# Computational notebook: a nanobody against a bacterial Ferritin/DPS domain-containing protein

Target, a Ferritin/DPS domain-containing protein from Bacteria: MTDDIDIGVTNHSGEPGPEGEPGRYTLAEFVTLINEDLQNEWTHLQFYLYHASAVTGLHAEEYKEFLTEAAKGELNHVQQFLDCLYGFDFVQPCAGGHPLKTYTRIEDILIEAHTLERQVVANYAKRLEQLKSLDDKVAAAYLEVFYEDQLQDSFEDARHIQRILADVDHRQLRKLNMLDSRK

Starting binder, a nanobody (VHH): QVQLQESGGGLVQAGGSLRLSCAASERFSDILEMGWFRQAPGREREFLAQIIIVIGKAYYAESVKDRTTISRDNAKNTVYLEMNNLNADDTGIYFCAAYRIDDEYSYIEFAYWGQGTQVTVSS

Predicted starting complex, target first:
Amino acid sequence: MTDDIDIGVTNHSGEPGPEGEPGRYTLAEFVTLINEDLQNEWTHLQFYLYHASAVTGLHAEEYKEFLTEAAKGELNHVQQFLDCLYGFDFVQPCAGGHPLKTYTRIEDILIEAHTLERQVVANYAKRLEQLKSLDDKVAAAYLEVFYEDQLQDSFEDARHIQRILADVDHRQLRKLNMLDSRK
Amino acid sequence: QVQLQESGGGLVQAGGSLRLSCAASERFSDILEMGWFRQAPGREREFLAQIIIVIGKAYYAESVKDRTTISRDNAKNTVYLEMNNLNADDTGIYFCAAYRIDDEYSYIEFAYWGQGTQVTVSS
Repeated sequence: MTDDIDIGVTNHSGEPGPEGEPGRYTLAEFVTLINEDLQNEWTHLQFYLYHASAVTGLHAEEYKEFLTEAAKGELNHVQQFLDCLYGFDFVQPCAGGHPLKTYTRIEDILIEAHTLERQVVANYAKRLEQLKSLDDKVAAAYLEVFYEDQLQDSFEDARHIQRILADVDHRQLRKLNMLDSRK
Repeated sequence: QVQLQESGGGLVQAGGSLRLSCAASERFSDILEMGWFRQAPGREREFLAQIIIVIGKAYYAESVKDRTTISRDNAKNTVYLEMNNLNADDTGIYFCAAYRIDDEYSYIEFAYWGQGTQVTVSS
């Protein structure tokens, strides 16, 4: 876990049973996992919005635009999770995220952002496996579509960040080459 | 740990096609994604294609997407790479790679690699 570890999984919900046992999760138990996922979506919104203001250095305005648009995307995800949770009537949806790790260099921000998006992809893949054991098959069919859409969005976000990271590395190499030629 | 075994390499004529297989030692329920890479002598390893196992969504390198297909067979724990219209630049060692659902993320992309299978395109 660790919890915080997360990683995809944290924490305070019951562990799922052995893979393949029918009806192992009740809907109420699974809704608790959805609420944990909402908390992570809040954290991602907060991460992108915070770092849109914190980023410094060469090209900071371009990166601010990217991080701001990413934050708007995460706001949409938060809304989708809230609507999902209020559709079930079981729990008080969480209203905020986890504390952030903070950075100022774009390289560090993008590496952490990529890590966060990949962890979400892995977590939502795990949710899709867990849904096979949900005892409410109507809810499982709905949640399967919900989590597939969320997973695909996060994976595409991770790919986009990867391409930006490659561009950042290329700009760093050009900067080093310019310094070498000025010797 | 995931062990990956590539097969299907060998000599292919220019203009021909290849179909590679990669069998995973773990069930696909434990694997997040699998991908294919290649490496020509003296060059860096090049990404070709990847697939998210649980949803079946595939992604391709821009340079090969019009002639390449990655697919999965969940019952066999195997992914396939098909590539058409081969030319001499497609010669190299083709590697299968995987990432497990429960692995901690690494910015290096994939945690497990096969030994590779040689593909040689004759002109």

Every structure here is a computed model, and every ranking comes from predicted interface scores, not measured affinities. Residues are numbered sequentially along each chain as shown.

## 1. I52V, Y59N

The first candidate carries two changes in the binder's CDR2. In the starting design, the first incumbent, I52 lies against the target's L151 and F155, while Y59 covers the target's F155, E156 and R159.

The candidate ranks worse, and the incumbent stays. Neither V52 nor N59 is placed reliably, so no new contacts can be read. I52V keeps a nonpolar side chain, whereas Y59N gives up an aromatic ring, which may matter more; the pair cannot be separated here.

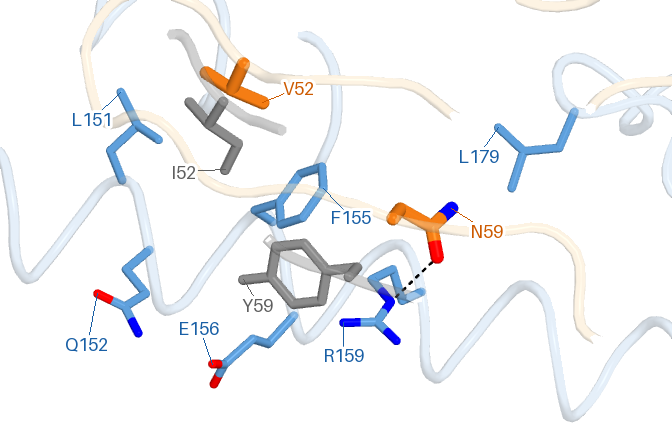
Close-up of I52V and Y59N with target residues L151, Q152, F155, E156, R159 and L179; the old side chains are gray, the new ones orange and the target's residues blue. Each close-up shows one of several predicted models, with close polar atoms joined by dashes; the text counts only contacts that most of the models share.

## 2. E33D, S106T, Y107L, I108D

This candidate makes one change in CDR1 and three in CDR3. In the incumbent, E33 forms a salt bridge with the target's R118. The binder's S106, Y107 and I108 have no steady contact with the target.

Predicted affinity rises, and all four changes are carried forward. D33 keeps the salt bridge and also meets the target's F155, while L107 now rests on the target's I111. T106 and D108 still have no steady partner. Elsewhere, the binder's I101 gains the target's A122, and its D102 forms a salt bridge with the target's K126. Nonpolar L107 suits nonpolar I111, a plausible part of the gain, but the four changes share the credit.

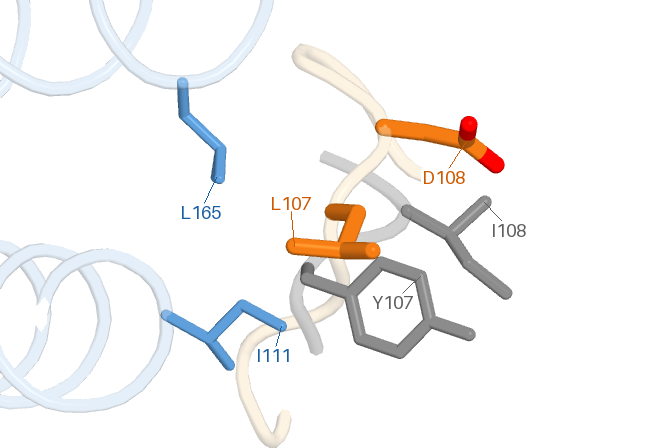
Close-up of Y107L and I108D with target residues I111 and L165.

## 3. I101L, L107Y

Both changes sit in CDR3. The incumbent's I101 lies against the target's A122, A125 and K126, and its L107 against the target's I111.

The candidate ranks about level, so the incumbent stays. L101 keeps all of I101's neighbors, and Y107 touches both I111 and L165 of the target. Against that, the binder's D33 loses F155, its I55 loses Q152, and its Y59 loses a hydrogen bond to E156. These small gains and losses may roughly cancel.

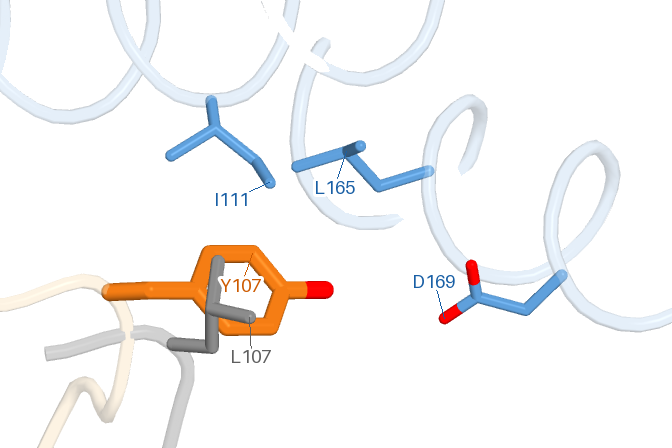
Close-up of L107Y with target residues I111, L165 and D169.

## 4. Y105W, L107I

Two CDR3 positions change again. The incumbent's Y105 hydrogen-bonds to the target's H114 and also lies against H114, T115 and R118; its L107 rests on I111.

No clear difference is predicted, and the incumbent is kept. W105 retains the hydrogen bond and Y105's other contacts, and adds I111. I107 only grazes the target's Q162 and L165. One large aromatic side chain replaces another at 105, which may be why so little shifts.

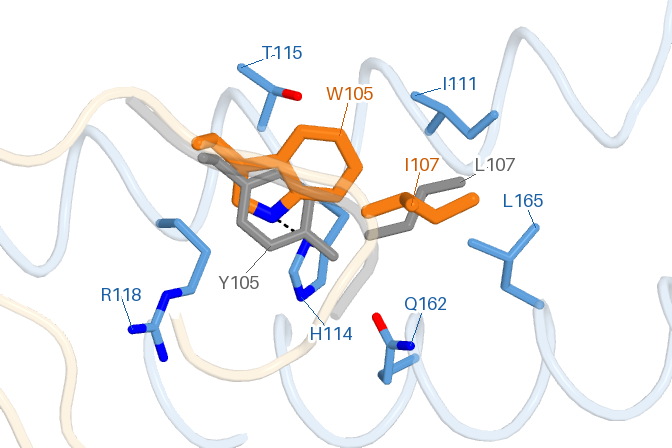
Close-up of Y105W and L107I with target residues I111, H114, T115, R118, Q162 and L165.

## 5. A111N

This candidate has a single change near the end of CDR3, where the incumbent's A111 has no steady contact with the target.

It scores on a par with the incumbent, which remains in place. N111 finds no steady partner either. Nearby, the backbone of the binder's E109 gains a hydrogen bond to the target's R118, while I101 loses A125. A side chain that does not reach the target would be expected to have little direct effect.

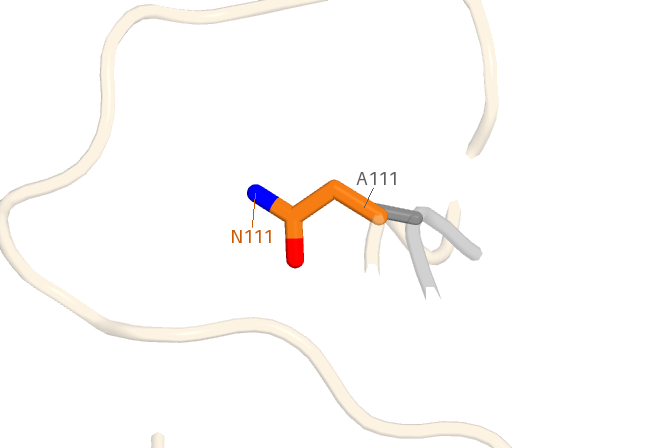
Close-up of A111N, with no target residue close enough to be drawn.

## 6. L107Y

Here L107Y comes alone. The incumbent's L107 lies against the target's I111.

Again the ranking hardly moves, and L107 stays. Y107 settles against the target's H114 and L165 instead of I111, and the binder's D33 loses its contact with F155. Tyrosine is both aromatic and partly polar, so it can plausibly exchange one set of neighbors for another at this edge.

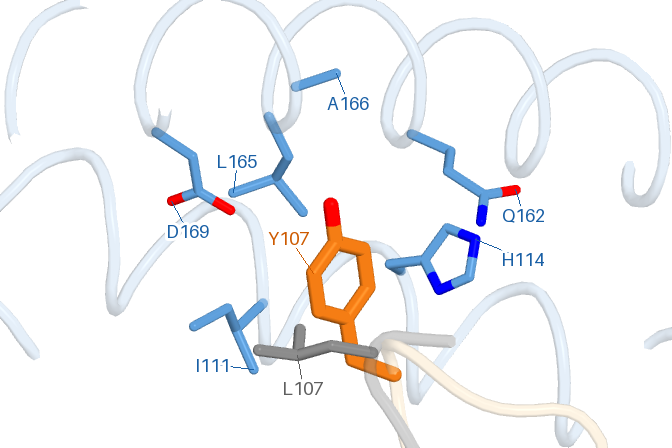
Close-up of L107Y with target residues I111, H114, Q162, L165, A166 and D169.

## 7. Y59N, Y99K, D102F, E109S

One change falls in CDR2 and three in CDR3. In the incumbent, Y59 covers the target's F155, E156 and R159 and hydrogen-bonds to E156. D102 forms a salt bridge with the target's K126, Y99 lightly touches R118, and E109 lightly touches R118 and Q162.

The candidate is far inferior by the score, and none of its changes is kept. The model gives no dependable placement for the new side chains. Phenylalanine cannot replace D102's charge opposite K126, a likely cost, but the other three changes may contribute as well.

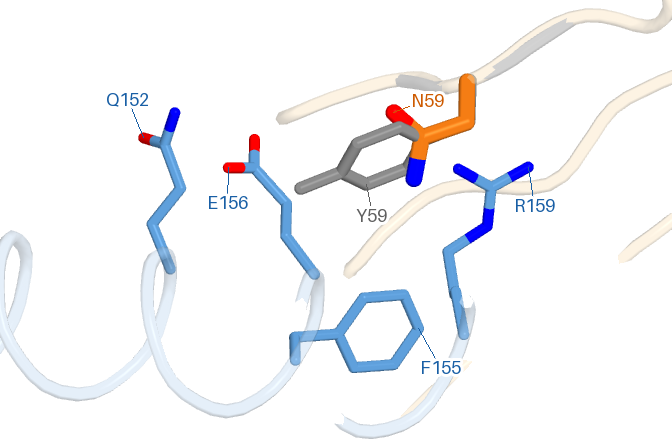
Close-up of Y59N, with the variant laid onto the earlier design's pose, and target residues Q152, F155, E156 and R159.

## 8. V54L, I55S

Both changes are in CDR2. The incumbent's V54 sits against the target's A125 and L128, and its I55 against E148, L151 and Q152.

Binding is predicted to be much impaired, and the incumbent stands. Neither new residue is placed with confidence. Small, polar serine is a poor match for the target's L151, which may explain part of the drop; the share due to V54L is unknown.

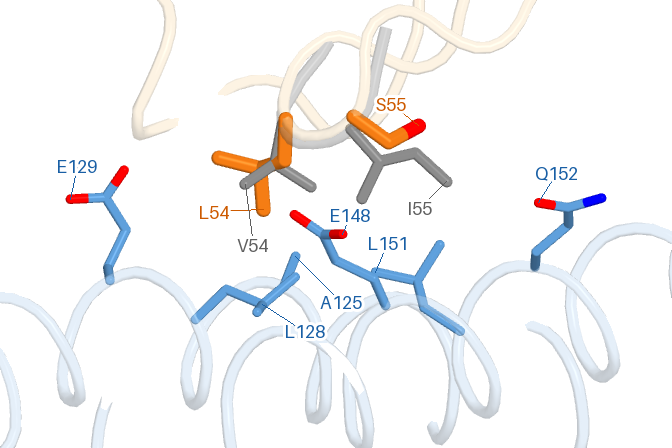
Close-up of V54L and I55S, with the variant laid onto the earlier design's pose, and target residues A125, L128, E129, E148, L151 and Q152.

## 9. I52P, Y59N

CDR2 changes at two positions. The incumbent's I52 lies against the target's L151 and F155; its Y59 covers F155, E156 and R159, with a hydrogen bond to E156.

This candidate ranks far worse, leaving the incumbent unchanged. No trustworthy contacts emerge for P52 or N59. Losing the aromatic ring at 59 is a plausible cause, though proline at 52 may add to it.

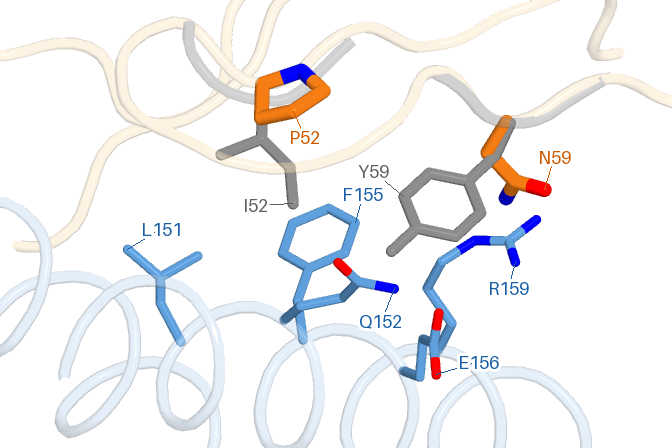
Close-up of I52P and Y59N, with the variant laid onto the earlier design's pose, and target residues L151, Q152, F155, E156 and R159.

## 10. Y59R

Now position 59 changes alone, from the same Y59 and the same contacts with the target's F155, E156 and R159.

Predicted affinity falls sharply, and Y59 is retained. R59 has no reliable placement. Arginine could in principle pair with the target's E156, but it lacks the aromatic ring and brings positive charge near the target's R159, a likely penalty.

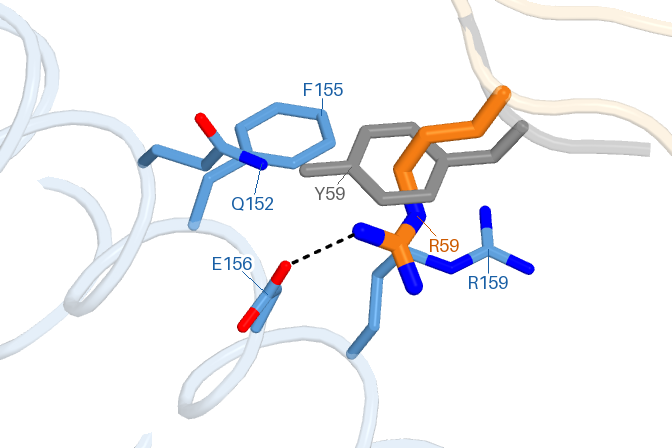
Close-up of Y59R with target residues Q152, F155, E156 and R159.

## 11. L32S, Y59D

One change is in CDR1, the other in CDR2. The incumbent's L32 lies against the target's V121 and A122, and Y59 holds its usual place over F155, E156 and R159.

The candidate is predicted to bind far worse, so neither change survives. Both new residues lack a confident placement. Each swaps a large, mostly nonpolar surface for a small polar or charged one, which probably hurts, but their effects cannot be told apart.

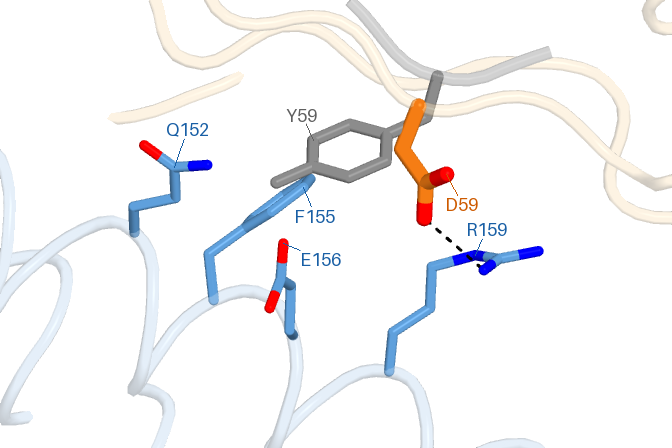
Close-up of Y59D with target residues Q152, F155, E156 and R159.

## 12. Y105P, E109G

Both changes are in CDR3. The incumbent's Y105 hydrogen-bonds to the target's H114 and lies against H114, T115 and R118; its E109 only grazes R118 and Q162.

The candidate ranks better and becomes the incumbent, with both changes carried forward. P105 gives up H114 but touches T115, R118 and Q119 of the target. The backbone of G109 hydrogen-bonds to R118, an interaction that needs no side chain. This may help, but the contacts do not show which change matters more.

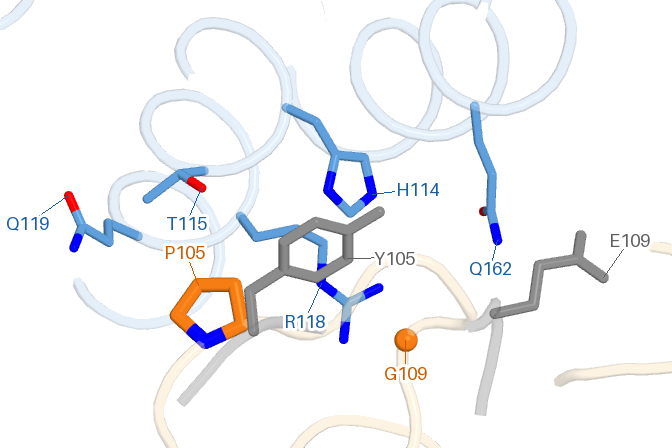
Close-up of Y105P and E109G with target residues H114, T115, R118, Q119 and Q162.

## 13. Y99A

A single CDR3 change follows. In the new incumbent, Y99 lies against the target's R118.

The candidate is superior by the score, and Y99A is carried forward. Yet A99 does no more than brush R118, so the contacts themselves do not explain the improvement.

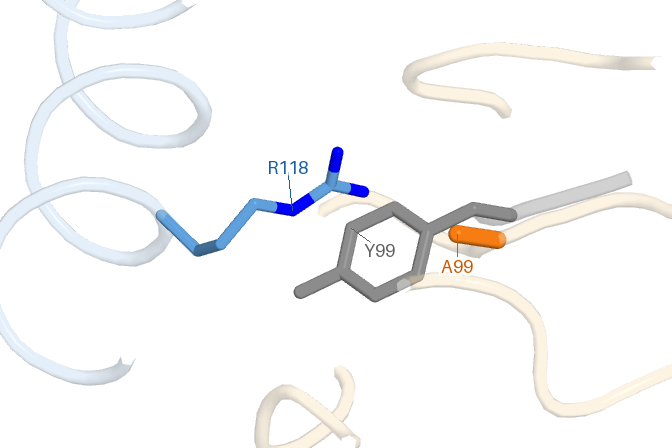
Close-up of Y99A with target residue R118.

## 14. L32F, L107R

CDR1 and CDR3 each change once. The incumbent's L32 lies against the target's V121 and A122. Its L107 rests on I111, and the backbone at 107 hydrogen-bonds to the target's Q162.

Binding is predicted to be far weaker, and the incumbent holds. F32 and R107 both lack a dependable placement. Charged arginine suits nonpolar I111 poorly, a likely contributor, although L32F may also be to blame.

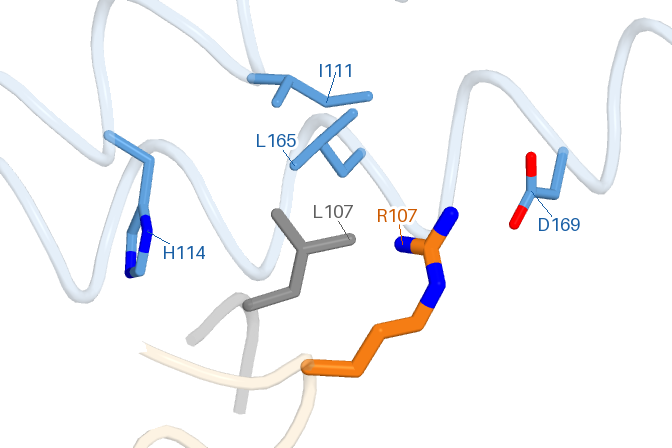
Close-up of L107R, with the variant laid onto the earlier design's pose, and target residues I111, H114, L165 and D169.

## 15. Y59N

Asparagine now replaces Y59 alone. The incumbent's tyrosine lies against the target's F155, E156 and R159 and hydrogen-bonds to E156.

The candidate ranks far worse, and Y59 stays. This time the model does place N59: it still meets F155 and R159 but loses E156. The binder's Q50 also loses its hydrogen bond to R159, and I101 loses A122. The smaller, non-aromatic side chain probably covers this patch less well.

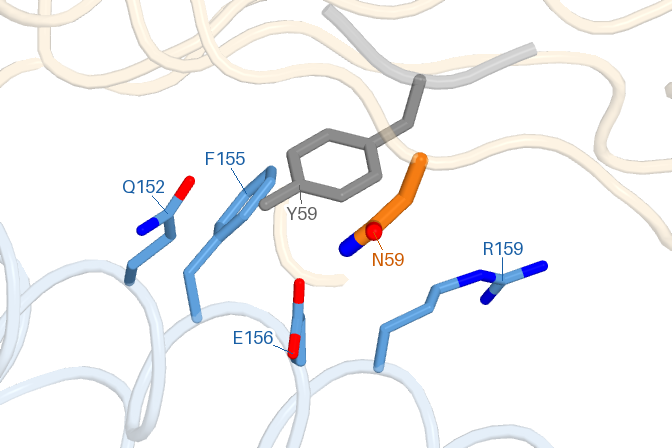
Close-up of Y59N with target residues Q152, F155, E156 and R159.

## The final design

The best design is the candidate from trial 13. It carries E33D, Y99A, Y105P, S106T, Y107L, I108D and E109G, and ranks far better than the starting design.

Final binder: QVQLQESGGGLVQAGGSLRLSCAASERFSDILDMGWFRQAPGREREFLAQIIIVIGKAYYAESVKDRTTISRDNAKNTVYLEMNNLNADDTGIYFCAAARIDDEPTLDGFAYWGQGTQVTVSS

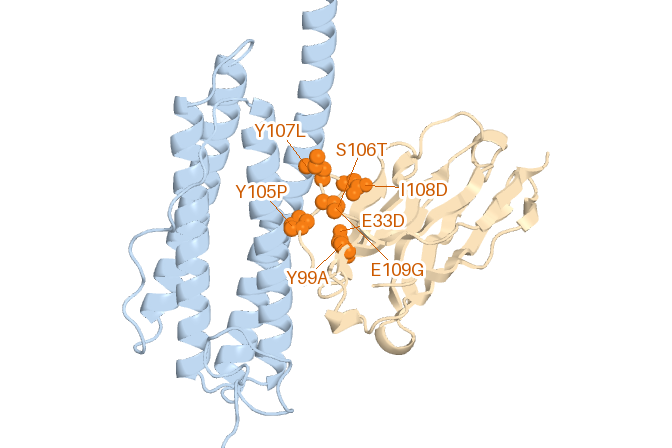
The whole final complex, with the target pale blue, the binder pale orange and the side chains that differ from the start shown as orange spheres.

## What this target wants from a binder

The predictions favor a mostly nonpolar binder surface, with charges placed opposite the target's own. The clearest lesson is at 59: keep tyrosine. Asparagine and arginine each rank far worse alone, and aspartate fails alongside L32S.

Elsewhere in CDR2, I52, V54 and I55 supply nonpolar contacts around the target's A125, L128, L151 and F155. Serine at 55 and proline at 52 look risky, but each was seen only with another change. In CDR1, leucine at 32 suits the target's V121 and A122; serine and phenylalanine there appear only in failing pairs.

For charge, an acidic residue at 33 answers the target's R118, and D102 answers K126. Losing the acid at 102 is best avoided, though that evidence comes from a four-change candidate.

In CDR3, 101 accepts isoleucine or leucine. Position 107 tolerates leucine or tyrosine, while arginine is doubtful. Near R118, bulk is not essential: alanine at 99 ranks better alone, and proline at 105 with glycine at 109 ranks better as a pair.